# A minibinder for an arginine repressor, swap by swap

The surface this binder covers is mostly β-sheet, edged by loops and helices, with aromatic and aliphatic side chains lying among polar and charged ones. It belongs to the target, an arginine repressor DNA-binding domain protein from Peptostreptococcaceae, whose sequence here may represent a single domain.

Target: MNNIADQSELSDESQEKISGEEIINLIKENLGKKYFSSHKDMIEFLKNKGIRISQPRISYYLNKYNIHKNKIGYYEDFSANARDSLLKEIFLKSNVKIYEPKVYGVNVDSNTKNDSLFFIFIKIDLGYENFLCELLSNYFSKEFSYLVGHGCIQIFINSEKKIKELHEKLNNIKEV

Starting 63-residue minibinder: NDDEDDEEEKEEQKELIKMLRKAVARGSLKNDKNPEFGKKILRFFRKFIREYDRTGRIKLKLV

Modelled complex:
């Protein structure tokens, strides 16, 4: 009864060889052009492209590749690559200069061993300070403290390891 | 290039001091999500400002 129809359906299902990564890349290319608010929206979009995927599979891949709903209710790419791309764009537009990490000179020789303060000074074009500071505070550990100045940002923490890690990451973003 | 580097460092310290005075006068940090650390930072800012006012410079070490 289902023999010929099953063969036709099995032939169509051979396209299941399309990897989840390929499906997610197609979704990513269309974030911002299409406003996806549900898994159904994405499944229908893919179906119009000749791609069939179940809701459990699309849900798995969205979570794996860090695509989640934003505050407005639309899906957005929260991957480190999307973060780094946005930061790099802002670094370029605002002429960011990231200075070497520094410590106040009483840190290791002081009577109070845990009073060391490490910081990064960032110079930036006027008008971009608050925006960049908000992005940094959203993307990086809440253990950092920030001070916004006129054309600059200072980033503070009491950990040498974490200030060095942040400095390396910011420079990697700026250069790539 | 030495004169340009010295001038840039002086400008960096001037801007740092402006930020520290503002934060101390306000008594708070803008994005302070750790109040106890914020209090420690303000105490360090007062030390920085006193050293700068006394000597015209701040002793900083590269990490």
């Amino acid at each position: 009864m289902n023999n010929i129809a099953d063969q036709s359906e099995l032939s169509d299902e051979s396209q299941e060889k399309i990897s989840g990564e390929e499906i997610i890349n197609l979704i990513k290319e269309n974030l911002g052009k299409k406003y996806f608010s549900s898994h159904k929206d994405m499944i229908e979009f893919l179906k119009n492209k000749g791609i069939r995927i179940s809701q459990p599979r699309i849900s798995y891949y969205l979570n794996k590749y860090n695509i989640h709903k934003n505050k407005i209710g639309y899906y957005e790419d929260f991957s480190a690559n999307a973060r780094d791309s946005l930061l790099k764009e802002i670094f370029l537009k605002s002429n960011v200069k990231i200075y070497e990490p520094k410590v106040y000179g009483v840190n290791v020789d002081s009577n109070t061993k845990n009073d060391s303060l490490f910081f990064i000074f960032i110079k930036i074009d006027l008008g971009y300070e608050n925006f960049l500071c908000e992005l940094l505070s959203n993307y990086f550990s809440k253990e950092f403290s920030y001070l916004v100045g006129h054309g600059c940002i200072q980033i503070f923490i009491n950990s040498e390891k974490k200030i060095k890690e942040l400095h390396e990451k910011l420079n990697n973003i700026k250069e790539v | 290039n030495d004169d340009e580097d010295d001038e840039e460092e002086k400008e960096e310290q001037k801007e740092l001091i402006k930020m520290l005075r503002k934060a101390v006068a306000r008594g708070s940090l803008k994005n302070d999500k750790n109040p106890e650390f914020g209090k420690k930072i303000l105490r360090f800012f007062r030390k920085f400002i006193r050293e700068y006012d006394r000597t015209g410079r701040i002793k900083l070490k590269l990490v």

Every structure and binding verdict here comes from computation, with no experiment behind it. Each mutant is made from, and compared with, the parent sequence, meaning the best design so far. All swaps are in the binder, and target residues are labelled as such.

## 1. L62F

L62 sits in the C-terminal loop. The starting design has no reliable placement on the target, so its contacts are unknown. What does L62F do to predicted affinity?

Result: It leaves it about the same. F62 lies against target E100 and K102 to no evident advantage, and the parent sequence stays.

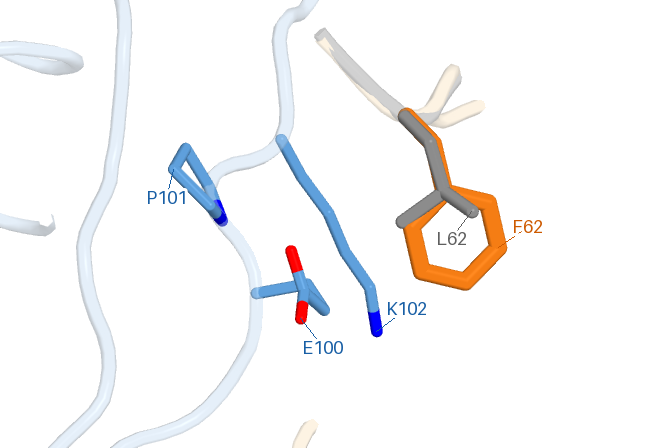
L62F beside target E100, P101 and K102, with the old side chain gray, the new one orange and target residues blue. Only one of the repeated predictions is pictured each time, with dashes for its possible hydrogen bonds; the text follows the consensus of the predictions, so the two can differ.

## 2. N31E

N31, its contacts also unknown, lies in the loop between the binder's helices. Does N31E reduce the modelled hold on the target?

Result: No, the hold is essentially unaffected. The glutamate finds no lasting partner and is not kept.

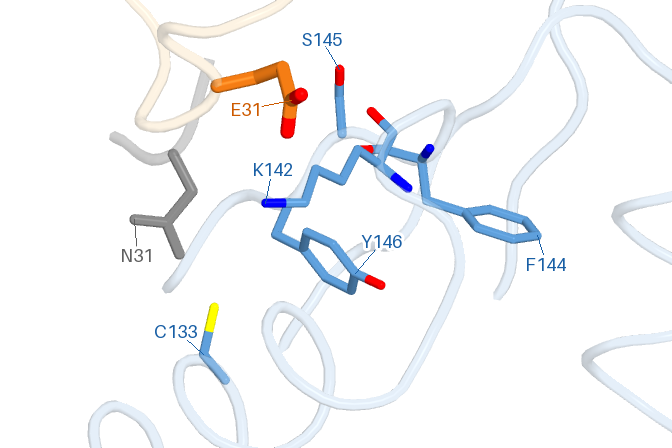
N31E near target F144, S145 and Y146.

## 3. F45Y

This swap adds a hydroxyl to a helix 2 ring with no established partners. Does F45Y improve or worsen predicted binding?

Result: Neither; it looks neutral. The binder's placement remains uncertain, and F45 stays.

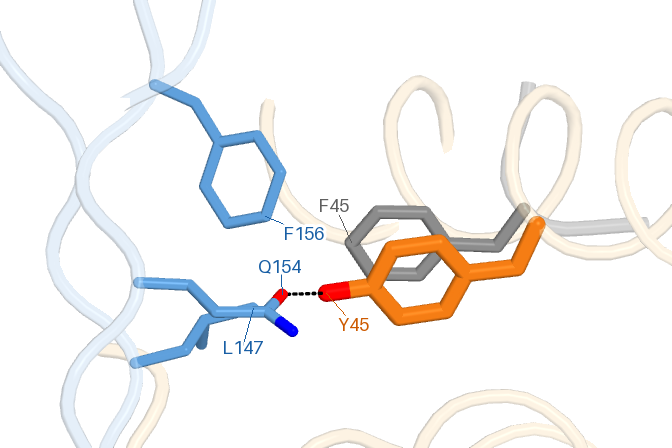
F45Y with target L147, Q154 and F156.

## 4. E51D

Here an acidic side chain in helix 2, with contacts unknown, is shortened. Does the E51D mutant enhance computed binding?

Result: No, binding is about unaltered. D51 hydrogen-bonds to target Y104, but the swap is not adopted.

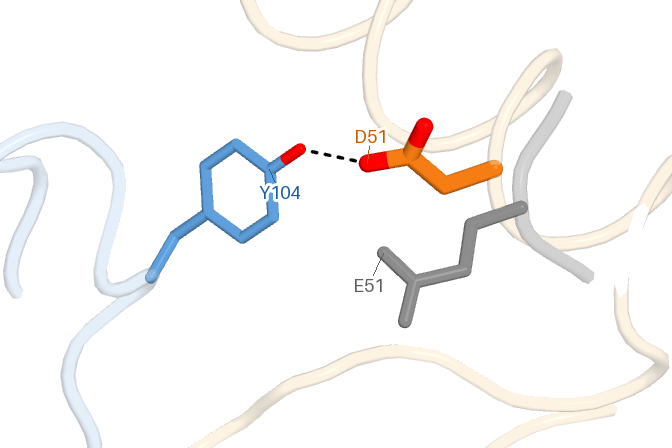
E51D beside target Y104.

## 5. K40Y, K47M and V63Y

Two helix 2 lysines and the terminal valine, none with defined contacts, change together. What are these swaps likely to do to binding?

Result: They are predicted to diminish it, and all are dropped. This mutant has no dependable placement either, so contacts cannot explain the loss.

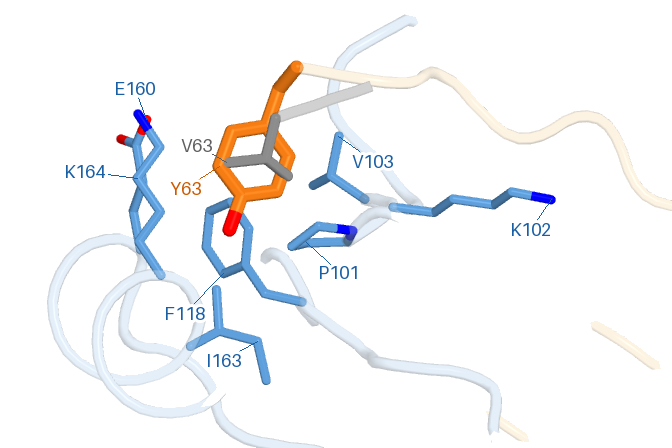
V63Y among target P101, V103, F118, E160 and K164.

## 6. E8D

E8, early in helix 1, has no assignable partner. Does E8D compromise predicted binding relative to the parent sequence?

Result: No, it roughly matches it. The shorter acid leaves the docking unresolved, and E8 stays.

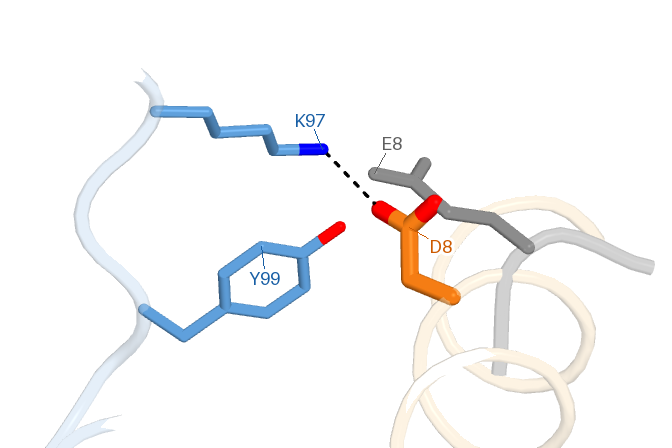
E8D near target K97 and Y99.

## 7. V63F

The terminal valine, its contacts undefined, now changes alone. What does V63F do to expected affinity?

Result: It leaves it much as it was. The larger side chain does not settle the binder onto a site, and V63 remains.

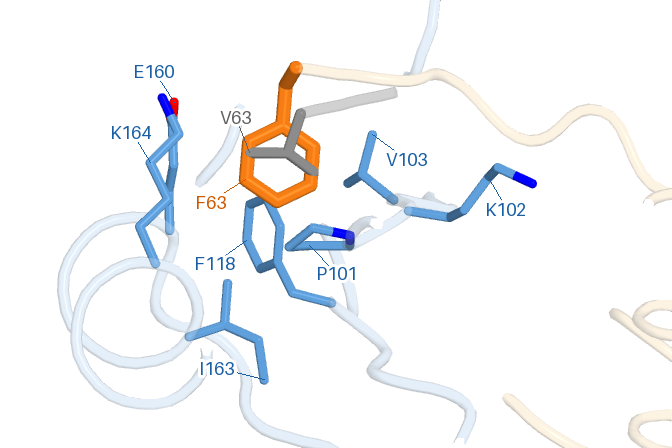
V63F among target P101, V103, F118, E160 and K164.

## 8. L20Y

L20 is a helix 1 residue with no known partners. Does L20Y reduce how well the modelled binder holds on?

Result: No, the predicted hold becomes far firmer, and this mutant becomes the parent sequence. Y20 rests against target L147 and Q154 and hydrogen-bonds to that glutamine. Leucine's side chain cannot make such a bond, which plausibly helps fix the helix on the sheet.

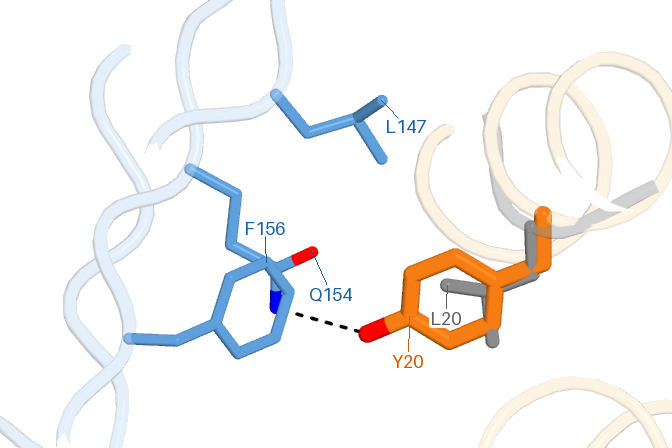
L20Y with target L147, Q154 and F156.

## 9. E9Y, F44W and K47R

E9 in helix 1 grazes target K102. In helix 2, F44 lies against target Y104 and L117, while K47 just reaches target Y104. Do these swaps improve or worsen computed binding?

Result: Neither, and none is kept. Y9 has no stable partner, R47 brushes target T112, and W44 adds target G105 and D115 to the old ring's contacts. Binder K30 and K33 also reach the target, so a wider footprint need not be a better one.

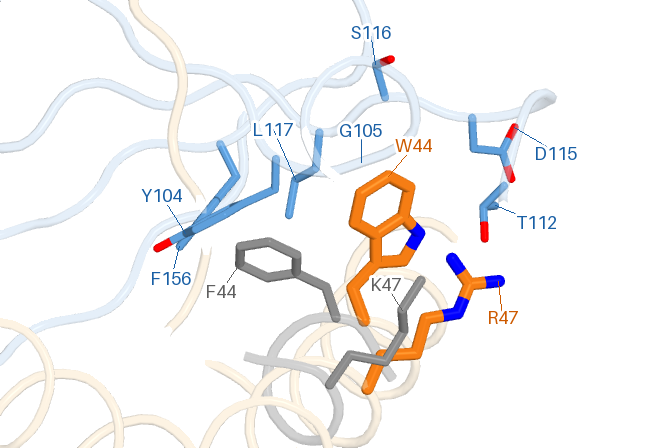
F44W and K47R with target Y104, G105, T112, D115 and L117.

## 10. M19F

M19 in helix 1 nestles against target L147, G149 and C152. Does M19F enhance predicted binding?

Result: No, it reduces it, so M19 stays. F19 meets target V148, G149, C152 and Q154. Binder positions 19 and 20 both lose target L147, although binder L29 picks it up. The rigid ring probably fits less well than flexible methionine and disturbs its neighbour.

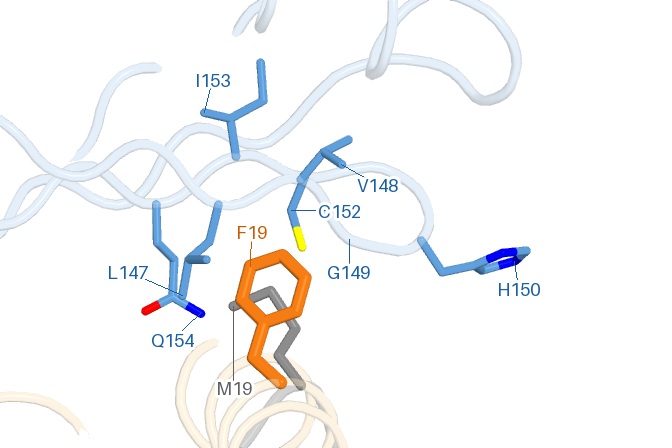
M19F with target L147, V148, G149, C152 and Q154.

## 11. Y20R, D32E and K61R

Y20 contacts target L147 and hydrogen-bonds to target Q154. In the loops, D32 skims target S145 and K61 pairs backbones with target V103. What is this trio likely to do to binding?

Result: Very little, by prediction, and the parent sequence stays. R20 retains the bond to target Q154, while binder A23 meets target L147. E32 hydrogen-bonds to target S145, and R61 keeps the backbone pairing and adds packing. Hydrogen bonding may matter more than a ring at position 20, though the other swaps could mask a cost.

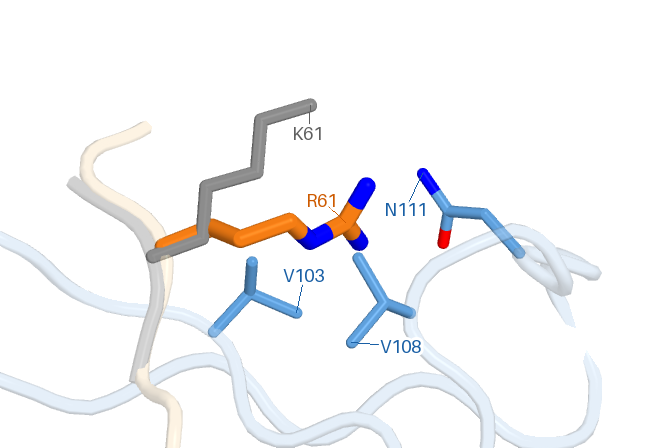
K61R near target V103, V108 and N111.

## 12. K30N

K30, in the loop between the helices, makes no persistent contact with the target. Does K30N compromise modelled binding relative to the parent sequence?

Result: No, it is a large improvement and is carried forward. N30 pairs its backbone with target Y146, hydrogen-bonds to the backbone of target V148, and lies along target Y146, L147 and V148. Binder N31 gains packing with target Y146, while binder K33 and K40 hydrogen-bond to target S137 and N158, respectively. The short amide probably lets the loop settle against the strand.

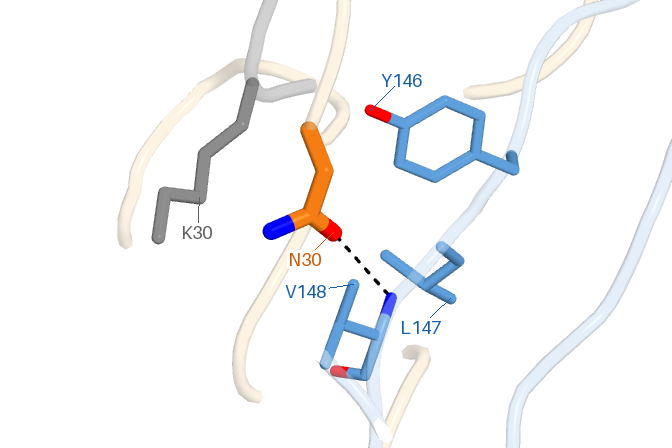
K30N alongside target Y146, L147 and V148.

## 13. F48A

F48 in helix 2 leans on target Y104 and hydrogen-bonds to it through its own backbone. What does F48A do to predicted affinity?

Result: It leaves it about level, and F48 stays. Alanine preserves both interactions, suggesting the ring is dispensable, although helix 1 loses some packing against target F119 and F121.

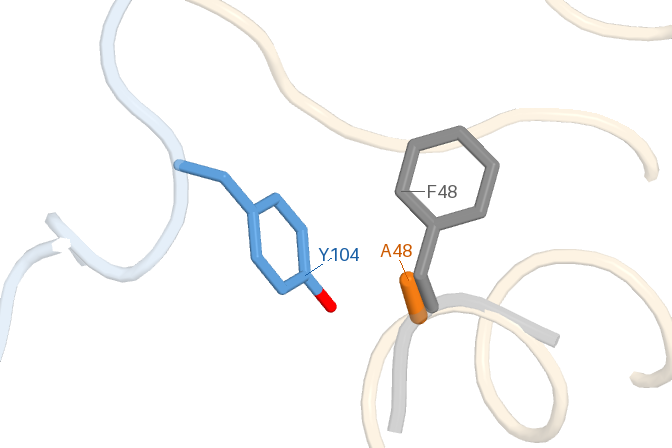
F48A beside target Y104.

## 14. L16K, F37I and E51Y

L16 in helix 1 touches target F119 and F121. In helix 2, F37 fits against target L117, S145, F156, I157 and N158, and E51 hydrogen-bonds to target Y104. Do these swaps reduce the computed hold?

Result: Yes, greatly, and they are discarded. K16 keeps only target F121, I37 merely grazes target S145, and Y51 has no regular partner. Binder E8 and E12 also lose contacts, though Y20 gains a hydrogen bond to target Y104. Losing the broad packing of F37 is a plausible cause, but no swap is isolated.

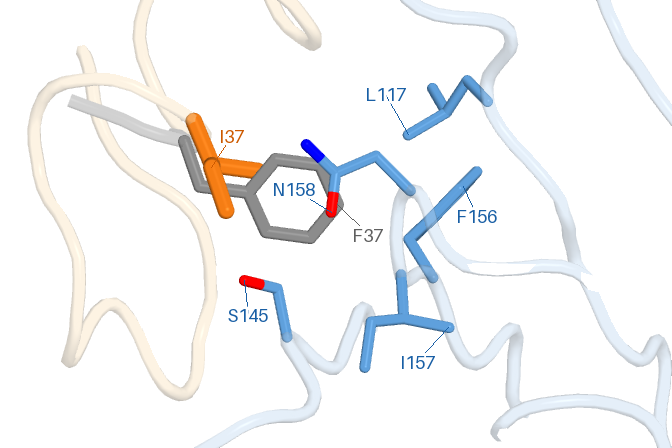
F37I with target L117, S145, F156, I157 and N158.

## 15. L60M

L60, in the C-terminal loop, sits against target K102, Y104 and F119. Does L60M improve or worsen predicted binding?

Result: It worsens it, so L60 stays. M60 keeps the two aromatic partners but loses target K102, and binder M19 parts from target F121. Branched leucine may fill this space better than linear methionine.

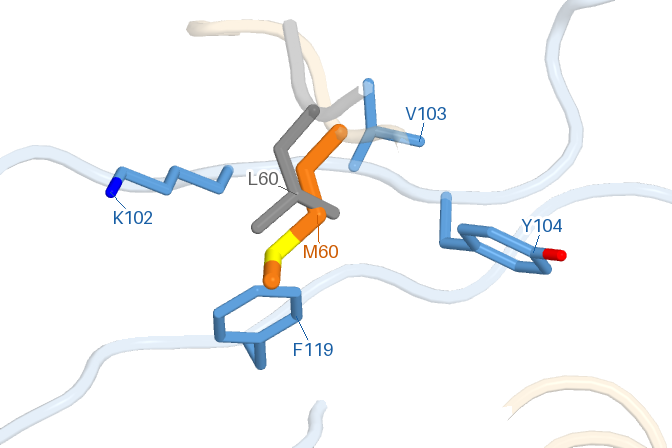
L60M with target K102, V103, Y104 and F119.

## 16. L62K

In the same loop, L62 rests on target K102. Does the L62K mutant enhance modelled binding?

Result: No, it reduces it, and the parent sequence stays. K62 still touches target K102 and binder F48 gains target L117, but helix 1 loses packing against target F119 and F121. Bringing two positive charges together may shift the binder unfavorably.

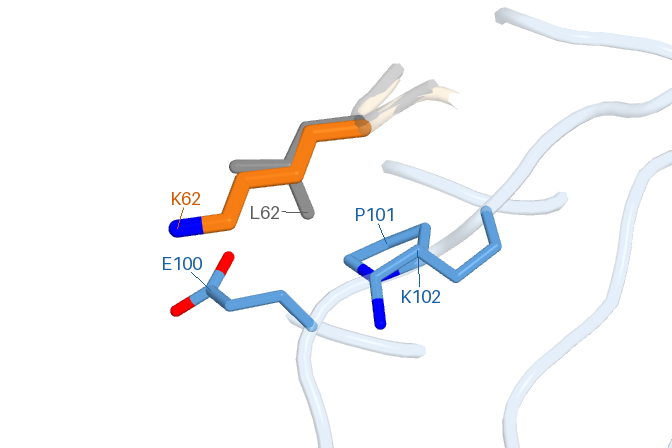
L62K beside target E100, P101 and K102.

## 17. M19F, Y20M and F37L

M19 touches target F121, L147, G149 and C152, Y20 hydrogen-bonds to target Q154, and F37 covers the patch around target F156. What is swapping all three likely to do to binding?

Result: It is predicted to diminish it sharply, and nothing is kept. The binder can no longer be placed reliably. M19F is unfavorable alone in mutant 10, and removing the Y20 hydroxyl and F37 ring may add to that cost, in unknown shares.

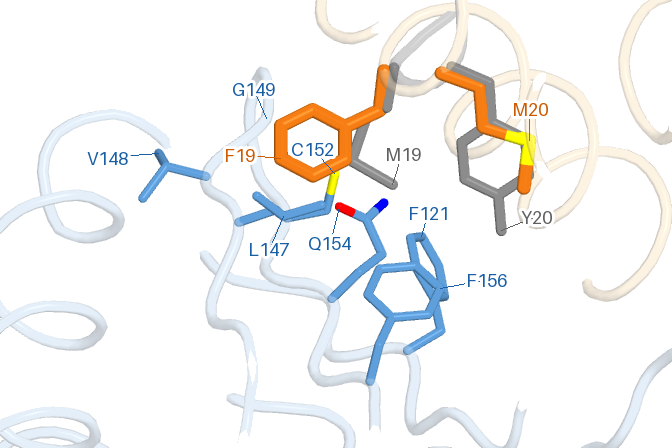
M19F and Y20M with target F121, L147, G149, C152 and Q154.

## 18. E12I, L16Q and L62K

In helix 1, E12 lies against target Y99, K102 and F121, forming a salt bridge with the lysine, and L16 touches target F119 and F121. L62 rests on target K102. Do these swaps compromise predicted binding relative to the parent sequence?

Result: No, they improve it, and all three are carried forward. I12 covers target Y99 and F121, Q16 touches target F121 and hydrogen-bonds to target Q154, and K62 makes only glancing contacts. Binder E8 gains a hydrogen bond to target Y99, while binder K33 and F48 each lose one.

Isoleucine suits aromatic neighbours, and glutamine can pair with another amide. Since L62K is unfavorable alone, the gain probably comes from one or both helix swaps.

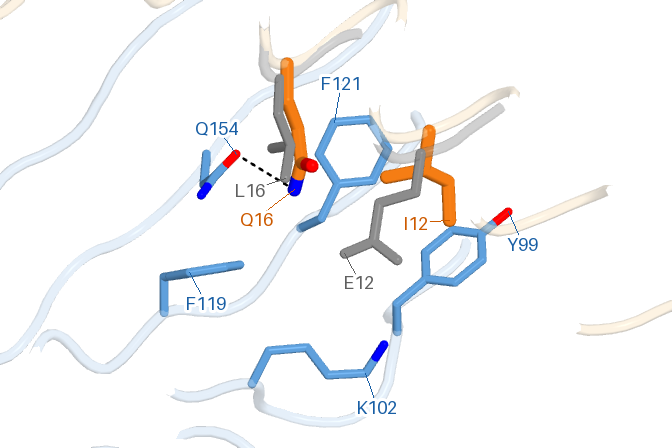
E12I and L16Q with target Y99, K102, F119, F121 and Q154.

## 19. F48A

In this parent sequence, F48 touches target Y104 and L117 and lacks its earlier backbone hydrogen bond. What does F48A do to computed affinity here?

Result: It leaves it roughly unchanged, and F48 stays. A48 still meets target Y104, while binder I41 takes up the contact with target L117, perhaps compensating for the missing ring.

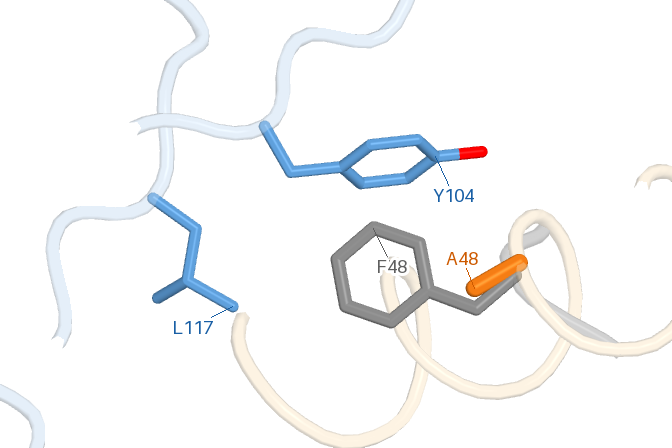
F48A with target Y104 and L117.

## The best-ranked design

Mutant 18 ranks highest in the series. It carries E12I, L16Q, L20Y, K30N and L62K, has a confidently modelled interface, and is predicted to bind far better than the start.

Final sequence: NDDEDDEEEKEIQKEQIKMYRKAVARGSLNNDKNPEFGKKILRFFRKFIREYDRTGRIKLKKV

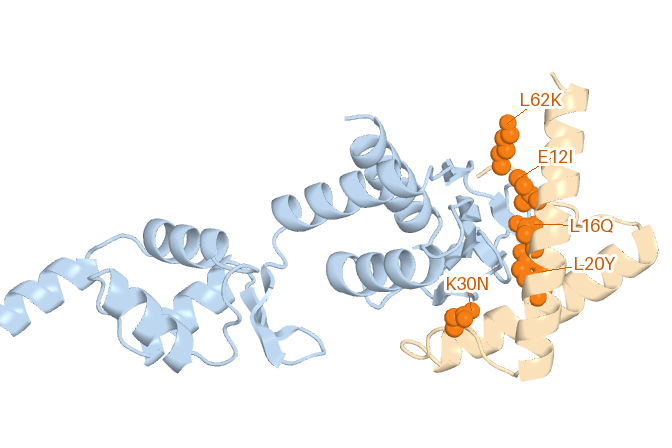
The whole final complex, with the target pale blue, the binder pale orange and side chains that differ from the start as orange spheres.

## What this target wants from a binder

The predictions favor well-placed hydrogen bonds amid hydrophobic packing. The clearest cases are asparagine at binder position 30, bonding to the backbone of target Y146 and V148, and tyrosine at position 20, bonding to target Q154. Arginine may also serve at 20, though it is only tested in combination.

Along helix 1, they favor flexible methionine at 19 and, as part of a joint change, isoleucine at 12 over target Y99 and F121 with glutamine at 16 beside target Q154. In helix 2, F37, F44 and F45 cover the patch formed by target Y104, L117, L147 and F156, while the ring at 48 appears optional. The binder's tail does better with leucine than methionine at 60, and pairs the backbones of K61 and V63 with target V103 and P101.

The predictions argue against phenylalanine at 19, against lysine at 62 as a lone swap and, less certainly, against an aliphatic residue at 37, which appears only in combined mutants. Extra bulk or extra contacts do not by themselves promise better predicted binding.